Reworking a nanobody against formylmethionine deformylase, swap by swap

Target, formylmethionine deformylase from Coriobacteriia: MIREIITDEEILSKPCDAATAADAAIADDLVETLLASDEAVCLAANQIGETKRIVAYLNEAGRPQVMYNPRVTQKLKPYTAVEACLSRDEPTAVTRYDWVRVSYEVLVDGELVERKKKIEGNAAQAVQHMIDHCEGILV
Starting binder, a nanobody numbered straight along its chain: QVQLQESGGGLVQPGGSLRLSCAASGSVTSIKWAGWYRQAPGKQREPVAISLSEDRTKYAEPVKGRFTISRDNAQNKVYLQMNSLKPEDTAVYYCWLILRGQLFASWGQGTQVTVSS

Computed backbone of the complex, before any changes:
Amino acid sequence: MIREIITDEEILSKPCDAATAADAAIADDLVETLLASDEAVCLAANQIGETKRIVAYLNEAGRPQVMYNPRVTQKLKPYTAVEACLSRDEPTAVTRYDWVRVSYEVLVDGELVERKKKIEGNAAQAVQHMIDHCEGILV
Amino acid sequence: QVQLQESGGGLVQPGGSLRLSCAASGSVTSIKWAGWYRQAPGKQREPVAISLSEDRTKYAEPVKGRFTISRDNAQNKVYLQMNSLKPEDTAVYYCWLILRGQLFASWGQGTQVTVSS
């Protein structure tokens, strides 16, 4: 189901709960909402009103990728970034890292399976932006 | 992809003026937000000015009343008029912009401004 993007800072500022395989319907709604947007290249579940640690982003081929319970485990090459968010009407200046290692889970045959990935550049920025949403950080 | 190129920097005496220009090229749609940062030697990059719309701007305290940001959305250009320049304004000036449909700013390569007698 395509969901409305929320701007309610009380919901957006809550640290999100760990996600489980039972949250797959939230991930489906997140992907549908992301694909329906002309503006978004990434989206966190709390932006559709679900306080679960689930994020979706478009890869280089334009295909949606879902991460459950993502976290940065290593980071290098800090820089100043200026970012927009669909939930806010002004840009935010943040410190980002051009290279990160991310631990996360993917849904495989009804179960969450751990993955690790080295991510650089714009994709690294997108994942860090979405992890901030999972932490309840207003970005 | 969007490329930004600053120009208009140089050496100027205290009290002088410079006008920086930032030209956007490539896959440029409509500009949502734009601004300028600067970086002095040995310091972190700091904000200078933000254009939130054609009529809404914000400035860092040290430059208020002296600098004016403007933009030309039709030509995809952003400008910074710098008046009453001080030695403290010496820095590399970087433009940035966020296009509609983008989450992340594109940055220019920077242009040097040196204010020295």

Everything here, structures and outcomes alike, is computed: each result is a predicted change in binding, and none has been measured.

1. The first design makes the swaps L52W/G101L in the starting binder, which serves as the first template, the best design so far. Together they appear to impair predicted binding to the target, and by a wide margin, so the template stays as it is. In the template, L52 in CDR2 rests against the target's E90 and P91, while G101 in CDR3 only grazes its E39. With both swaps in, the model no longer settles on a trustworthy placement for the binder, so there are no new contacts to read. Both new side chains are much bulkier than the old ones, which may be hard to accommodate, but the pair can't be pulled apart.

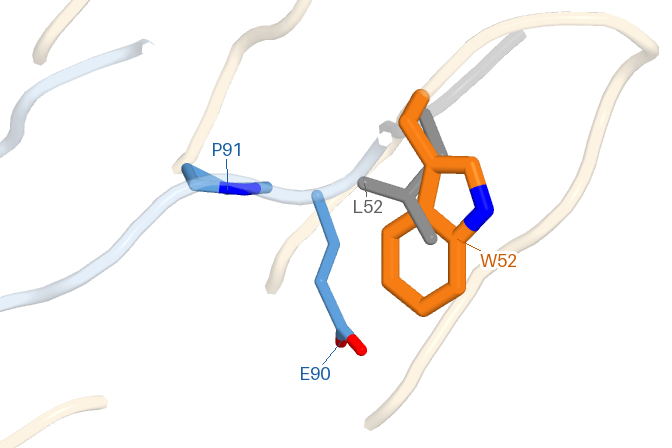
L52W in close-up, with the old side chain in gray, the new one in orange and the target's E90 and P91 in blue. Dashes in these pictures mark polar contacts in a single prediction; the description keeps to bonds found in a majority of the models.

2. The next design carries a single swap in CDR1, W33Y. With Y33 in place, the binder is predicted to outperform the template, and it becomes the new template. The old W33 lies against the target's A84, D89, E90 and P91. Y33 keeps E90 and P91, and its side chain gains a hydrogen bond to the backbone of D89. Elsewhere, the binder's W96 loses its contact with P91. Tyrosine is smaller than tryptophan but still aromatic, and it brings a polar hydroxyl. The new hydrogen bond is one possible reason for the gain, though this design alone can't show that it matters.

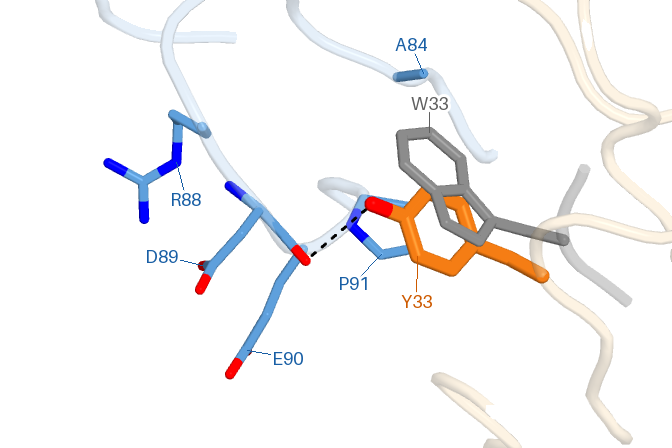
W33Y in close-up, beside the target's A84, R88, D89, E90 and P91.

3. This design joins a CDR2 swap to a CDR3 swap: R56N/I98K. The pair weakens predicted binding to the target severely, and the template is kept. Before the change, R56 forms a salt bridge with the target's E90, and I98 sits against V82, E83 and A84. Afterwards the modelled complex is too uncertain to say what either new residue touches. Two things change at once: a charge is lost at 56 and one is added at 98. A plausible reason is that lysine's charge suits the greasy surface of V82 and A84 poorly, but the pair leaves that unproven.

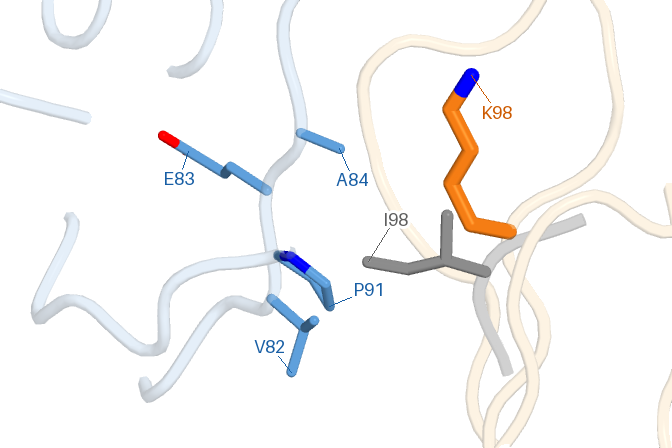
I98K in close-up, near the target's V82, E83, A84 and P91.

4. Here the swaps are L52F/L103N, one in CDR2 and one in CDR3. Together they appear to impair predicted binding to the target, so the template doesn't change. The local contacts hardly suggest it. F52 still covers the target's E90 and P91, as L52 does. L103 holds A84 through a backbone-to-backbone hydrogen bond; N103 keeps that bond, adds side-chain hydrogen bonds to the backbone of V41 and A84, and touches A40 and V41. What disappears is a salt bridge between the binder's K58 and the target's E90. That loss may outweigh the gains, but neither swap can be singled out.

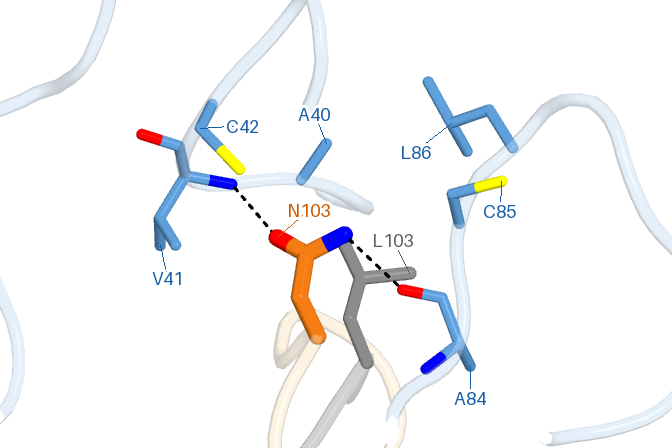
L103N in close-up, with the target's A40, V41, C42, A84, C85 and L86.

5. A lone CDR2 swap follows, R56T. With T56 in place, the binder roughly matches the template in the predictions, and the template is retained. The salt bridge from R56 to the target's E90 is gone, and T56 finds no lasting contact of its own. Threonine is short and uncharged, so it can't replace that pairing. The binder's K58 still forms its own salt bridge with E90, which may be why losing one of two positive partners costs so little.

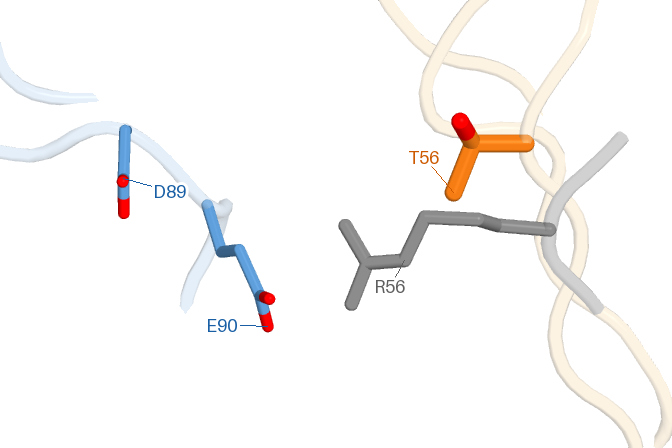
R56T in close-up, facing the target's D89 and E90.

6. Two CDR3 positions change together in W96V/A105F. The pair weakens predicted binding to the target drastically, and the template stands. W96 lies against the target's V82. A105 touches the same residue and also bonds to it, backbone to backbone. Once both are swapped, the model offers no dependable arrangement of the two chains. One swap trades a broad aromatic side chain for a small one, and the other puts a large ring where there was only a methyl group. Either change in size could upset the fit around V82, and this design can't say which does.

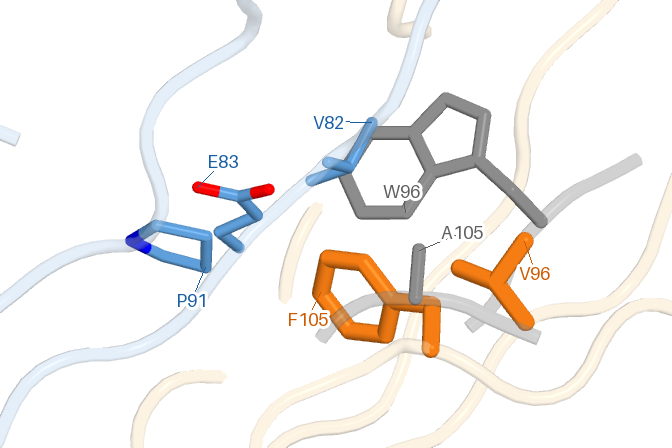
W96V and A105F in close-up, around the target's V82, E83 and P91.

7. The next pair is L52I/W96Y, in CDR2 and CDR3. It appears to impair predicted binding to the target, leaving the template in place. I52 keeps its contact with the target's E90 but loses P91, while Y96 still meets V82 as W96 does. Changes spread further. Y33 gains a side-chain hydrogen bond to the backbone of E90, and the binder's R100 forms a salt bridge with E39. Against that, Y37 leaves T80, R56 loses its salt bridge with E90, and F104 leaves E83. The losses may outweigh the gains, but the blame can't be divided between the two swaps.

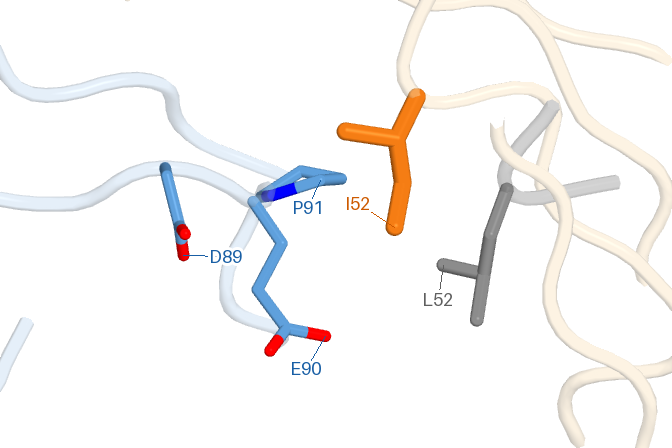
L52I in close-up, next to the target's D89, E90 and P91.

8. Position 33 comes up again, this time as Y33L. With L33 in place, the binder is predicted to fall far short of the template, which is kept. Y33 bonds to the backbone of the target's D89 and lies against E90 and P91; L33 holds on to P91 alone. A new salt bridge between the binder's R100 and the target's E39 doesn't make up for this, and Y37 also loses T80. Leucine is greasy but has neither ring nor hydroxyl, so the loss of one or both is the likely cause.

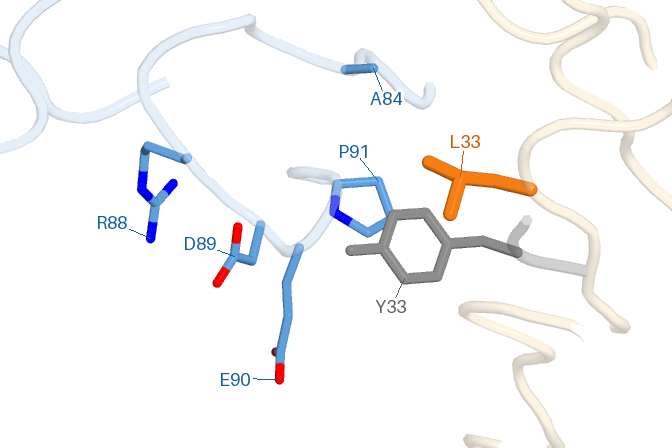
Y33L in close-up, among the target's A84, R88, D89, E90 and P91.

9. The swap Y33F keeps the ring and removes only the hydroxyl. It leaves predicted binding to the target about unchanged, and Y33 stays in the template. F33 can't make the side-chain hydrogen bond to the backbone of D89, and it touches the target's A84 and P91 rather than E90 and P91. Set beside the leucine design, this suggests that the aromatic ring matters more here than the hydrogen bond.

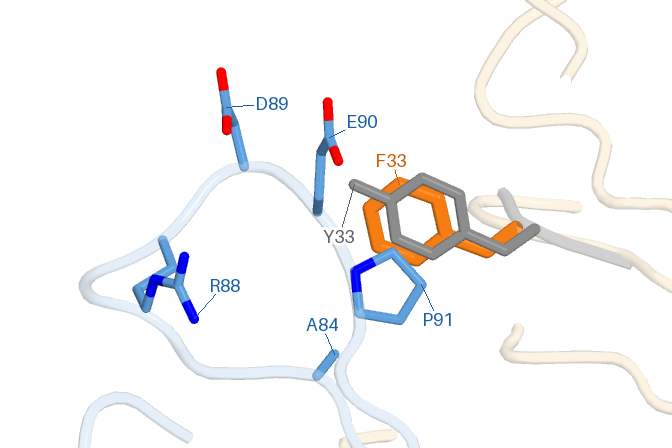
Y33F in close-up, with the target's A84, R88, D89, E90 and P91.

10. F104Y makes the opposite kind of change in CDR3, adding a hydroxyl to a ring. It appears to impair predicted binding to the target, and the template is unchanged. F104 nestles against the target's E83 and the helical residues Q125, A126 and H129. Y104 keeps only Q125 from that set, while touching N122 and forming a hydrogen bond with it. R100 gains a salt bridge with E39 and W96 regains P91, but Y37 loses T80 and I50 loses P91. A likely reading is that one polar bond doesn't repay the contact given up by the ring.

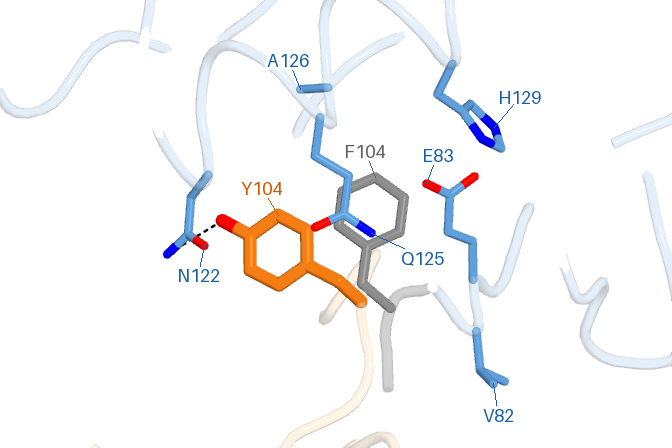
F104Y in close-up, against the target's V82, E83, N122, Q125, A126 and H129.

11. L103Q puts a longer polar side chain at a CDR3 position seen earlier with asparagine. With Q103 in place, the binder is predicted to outperform the template, and it takes over as the new template. The backbone-to-backbone hydrogen bond with the target's A84 is kept. The glutamine side chain adds hydrogen bonds to the backbone of V41, C42 and A84 and rests against V41, which F104 now touches too. The probable reason is that a polar side chain can satisfy exposed backbone groups in these loops and strands, where leucine cannot.

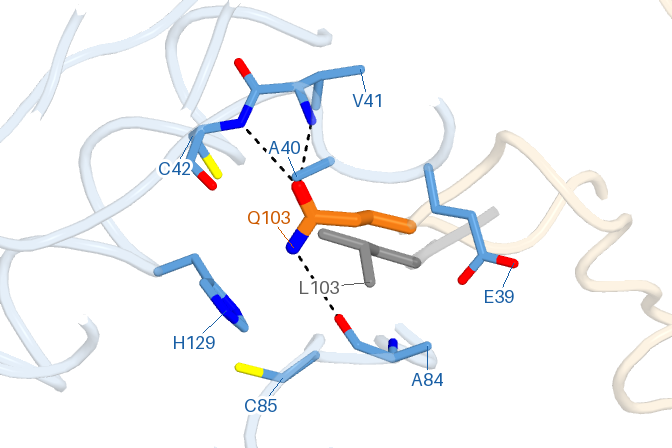
L103Q in close-up, by the target's E39, A40, V41, C42, A84, C85 and H129.

12. Two CDR2 swaps come together in L52M/R56L. They weaken predicted binding to the target, so the template remains. M52 keeps the contacts L52 has with the target's E90 and P91. L56 finds no stable partner, and the salt bridge from R56 to E90 is lost. Y33 gains a side-chain hydrogen bond to the backbone of E90, but the binder's K32 loses its salt bridge with E39, and Q103 loses both its contact with V41 and its side-chain bond to A84. These scattered losses may explain the result, though not which swap brings them about.

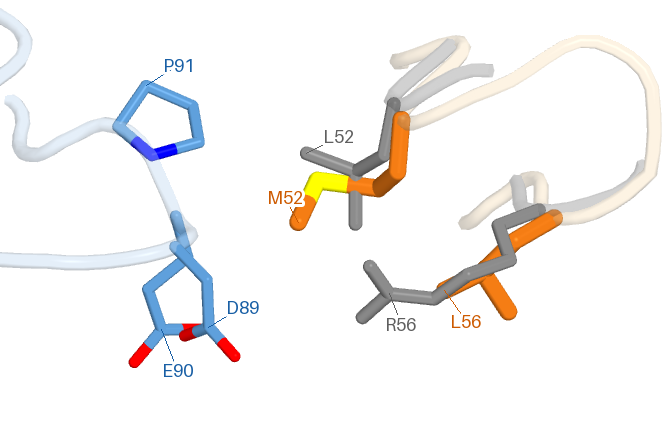
L52M and R56L in close-up, close to the target's D89, E90 and P91.

13. The pair L99N/G101R falls in CDR3. It appears to improve predicted binding to the target and is carried forward as the new template. The contacts say little about why. Position 99 has no steady contact with the target before or after, and R101, like G101, only brushes D38 and E39. Arginine is positive and those two residues are negative, so a favorable charge attraction is a reasonable guess. The share owed to N99 remains unknown.

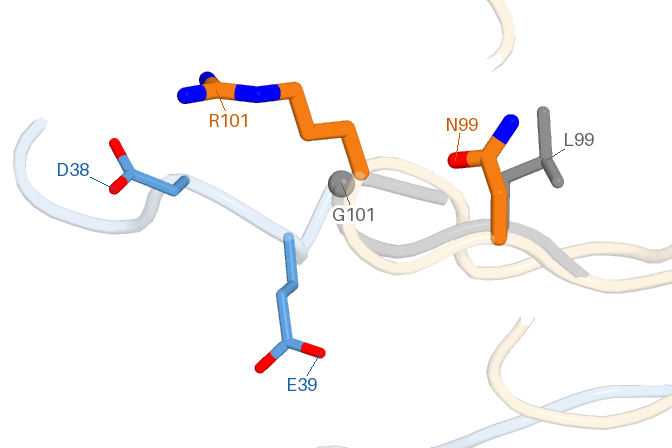
L99N and G101R in close-up, near the target's D38 and E39.

14. I50Y/F104Y pairs a CDR2 swap with one already tried alone on an earlier template. With both in place, the binder is predicted to trail the template badly, and the template holds. Y50 still touches the target's P91, as I50 does. Y104 keeps E83, Q125, A126 and H129 but loses V41. R101 gains a side-chain hydrogen bond to the backbone of D38 and Q103 reaches A40, while W107 leaves T80. Such modest changes don't account for so large a drop. F104Y also does worse alone, but how much I50Y adds is unclear.

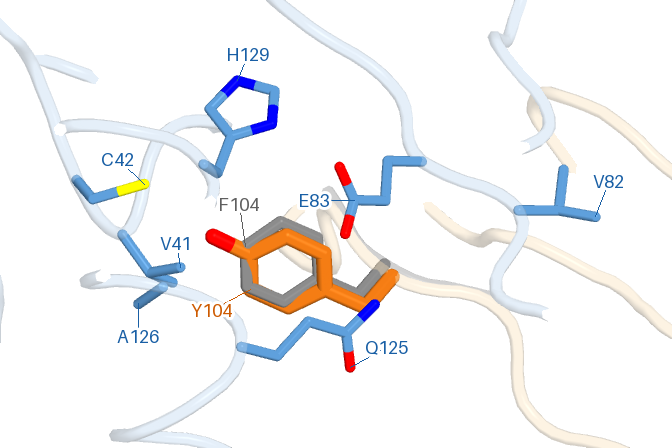
F104Y in close-up, with the target's V41, C42, V82, E83, Q125, A126 and H129.

15. I50L/R101K makes two conservative swaps, in CDR2 and CDR3. They leave predicted binding to the target about unchanged, and the template keeps I50 and R101. L50 has a looser hold on the target's P91 than I50, and K101 skims D38 and E39 just as R101 does. Lysine preserves the positive charge and leucine the greasy character, which probably explains why so little changes.

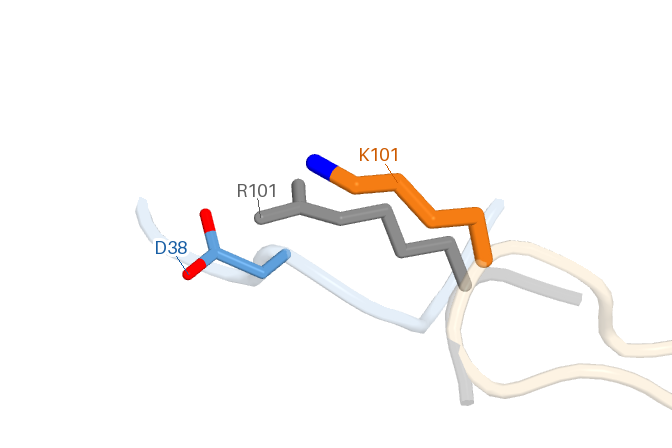
R101K in close-up, beside the target's D38.

16. I98D returns to a CDR3 position, now with a negative side chain. It appears to impair predicted binding to the target very strongly, and the template is kept. I98 lies against V82, E83 and A84; with D98, the model gives no reliable placement from which to read contacts. Aspartate would bring a charge to a largely greasy spot and sit near the target's own negative E83, a likely reason for the collapse.

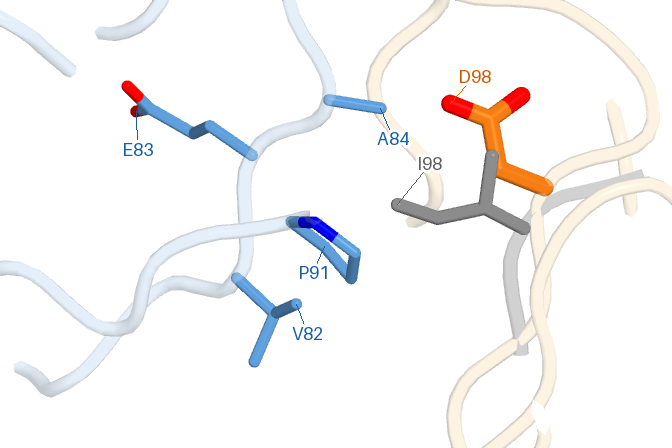
I98D in close-up, around the target's V82, E83, A84 and P91.

The best design overall carries W33Y, L99N, G101R and L103Q, and is predicted to bind far better than the starting binder: QVQLQESGGGLVQPGGSLRLSCAASGSVTSIKYAGWYRQAPGKQREPVAISLSEDRTKYAEPVKGRFTISRDNAQNKVYLQMNSLKPEDTAVYYCWLINRRQQFASWGQGTQVTVSS

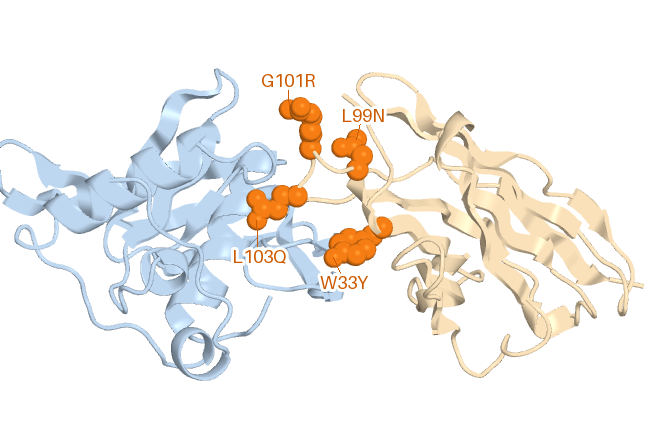
The whole final complex, with the target in pale blue, the binder in pale orange and the side chains that differ from the start as orange spheres.

What this target wants from a binder, as far as the predictions go, is a greasy and aromatic core with polar or positive groups around it. Position 33 favors an aromatic ring: tyrosine and phenylalanine do about equally well, tryptophan less well, and leucine much worse. Position 104 favors plain phenylalanine against E83 and the helix, since tyrosine does worse alone and in a pair. Position 98 calls for a greasy side chain such as isoleucine beside V82 and A84; aspartate fails there alone, and lysine fails in a pair.

At 103, glutamine is favored for its reach to the backbone of V41, C42 and A84; asparagine was only tried alongside L52F, so it remains open. Near D38 and E39, a positive residue at 101 looks suitable, with arginine and lysine similar. E90 attracts positive partners, yet R56 can become threonine at little predicted cost while K58 remains.

Other advice is less certain. Every replacement at 52 and 96 came with a second swap and did worse, so keeping L52 and W96 is the cautious choice, as is keeping A105. Above all, the predictions advise against putting a charge at 98 or giving up the ring at 33.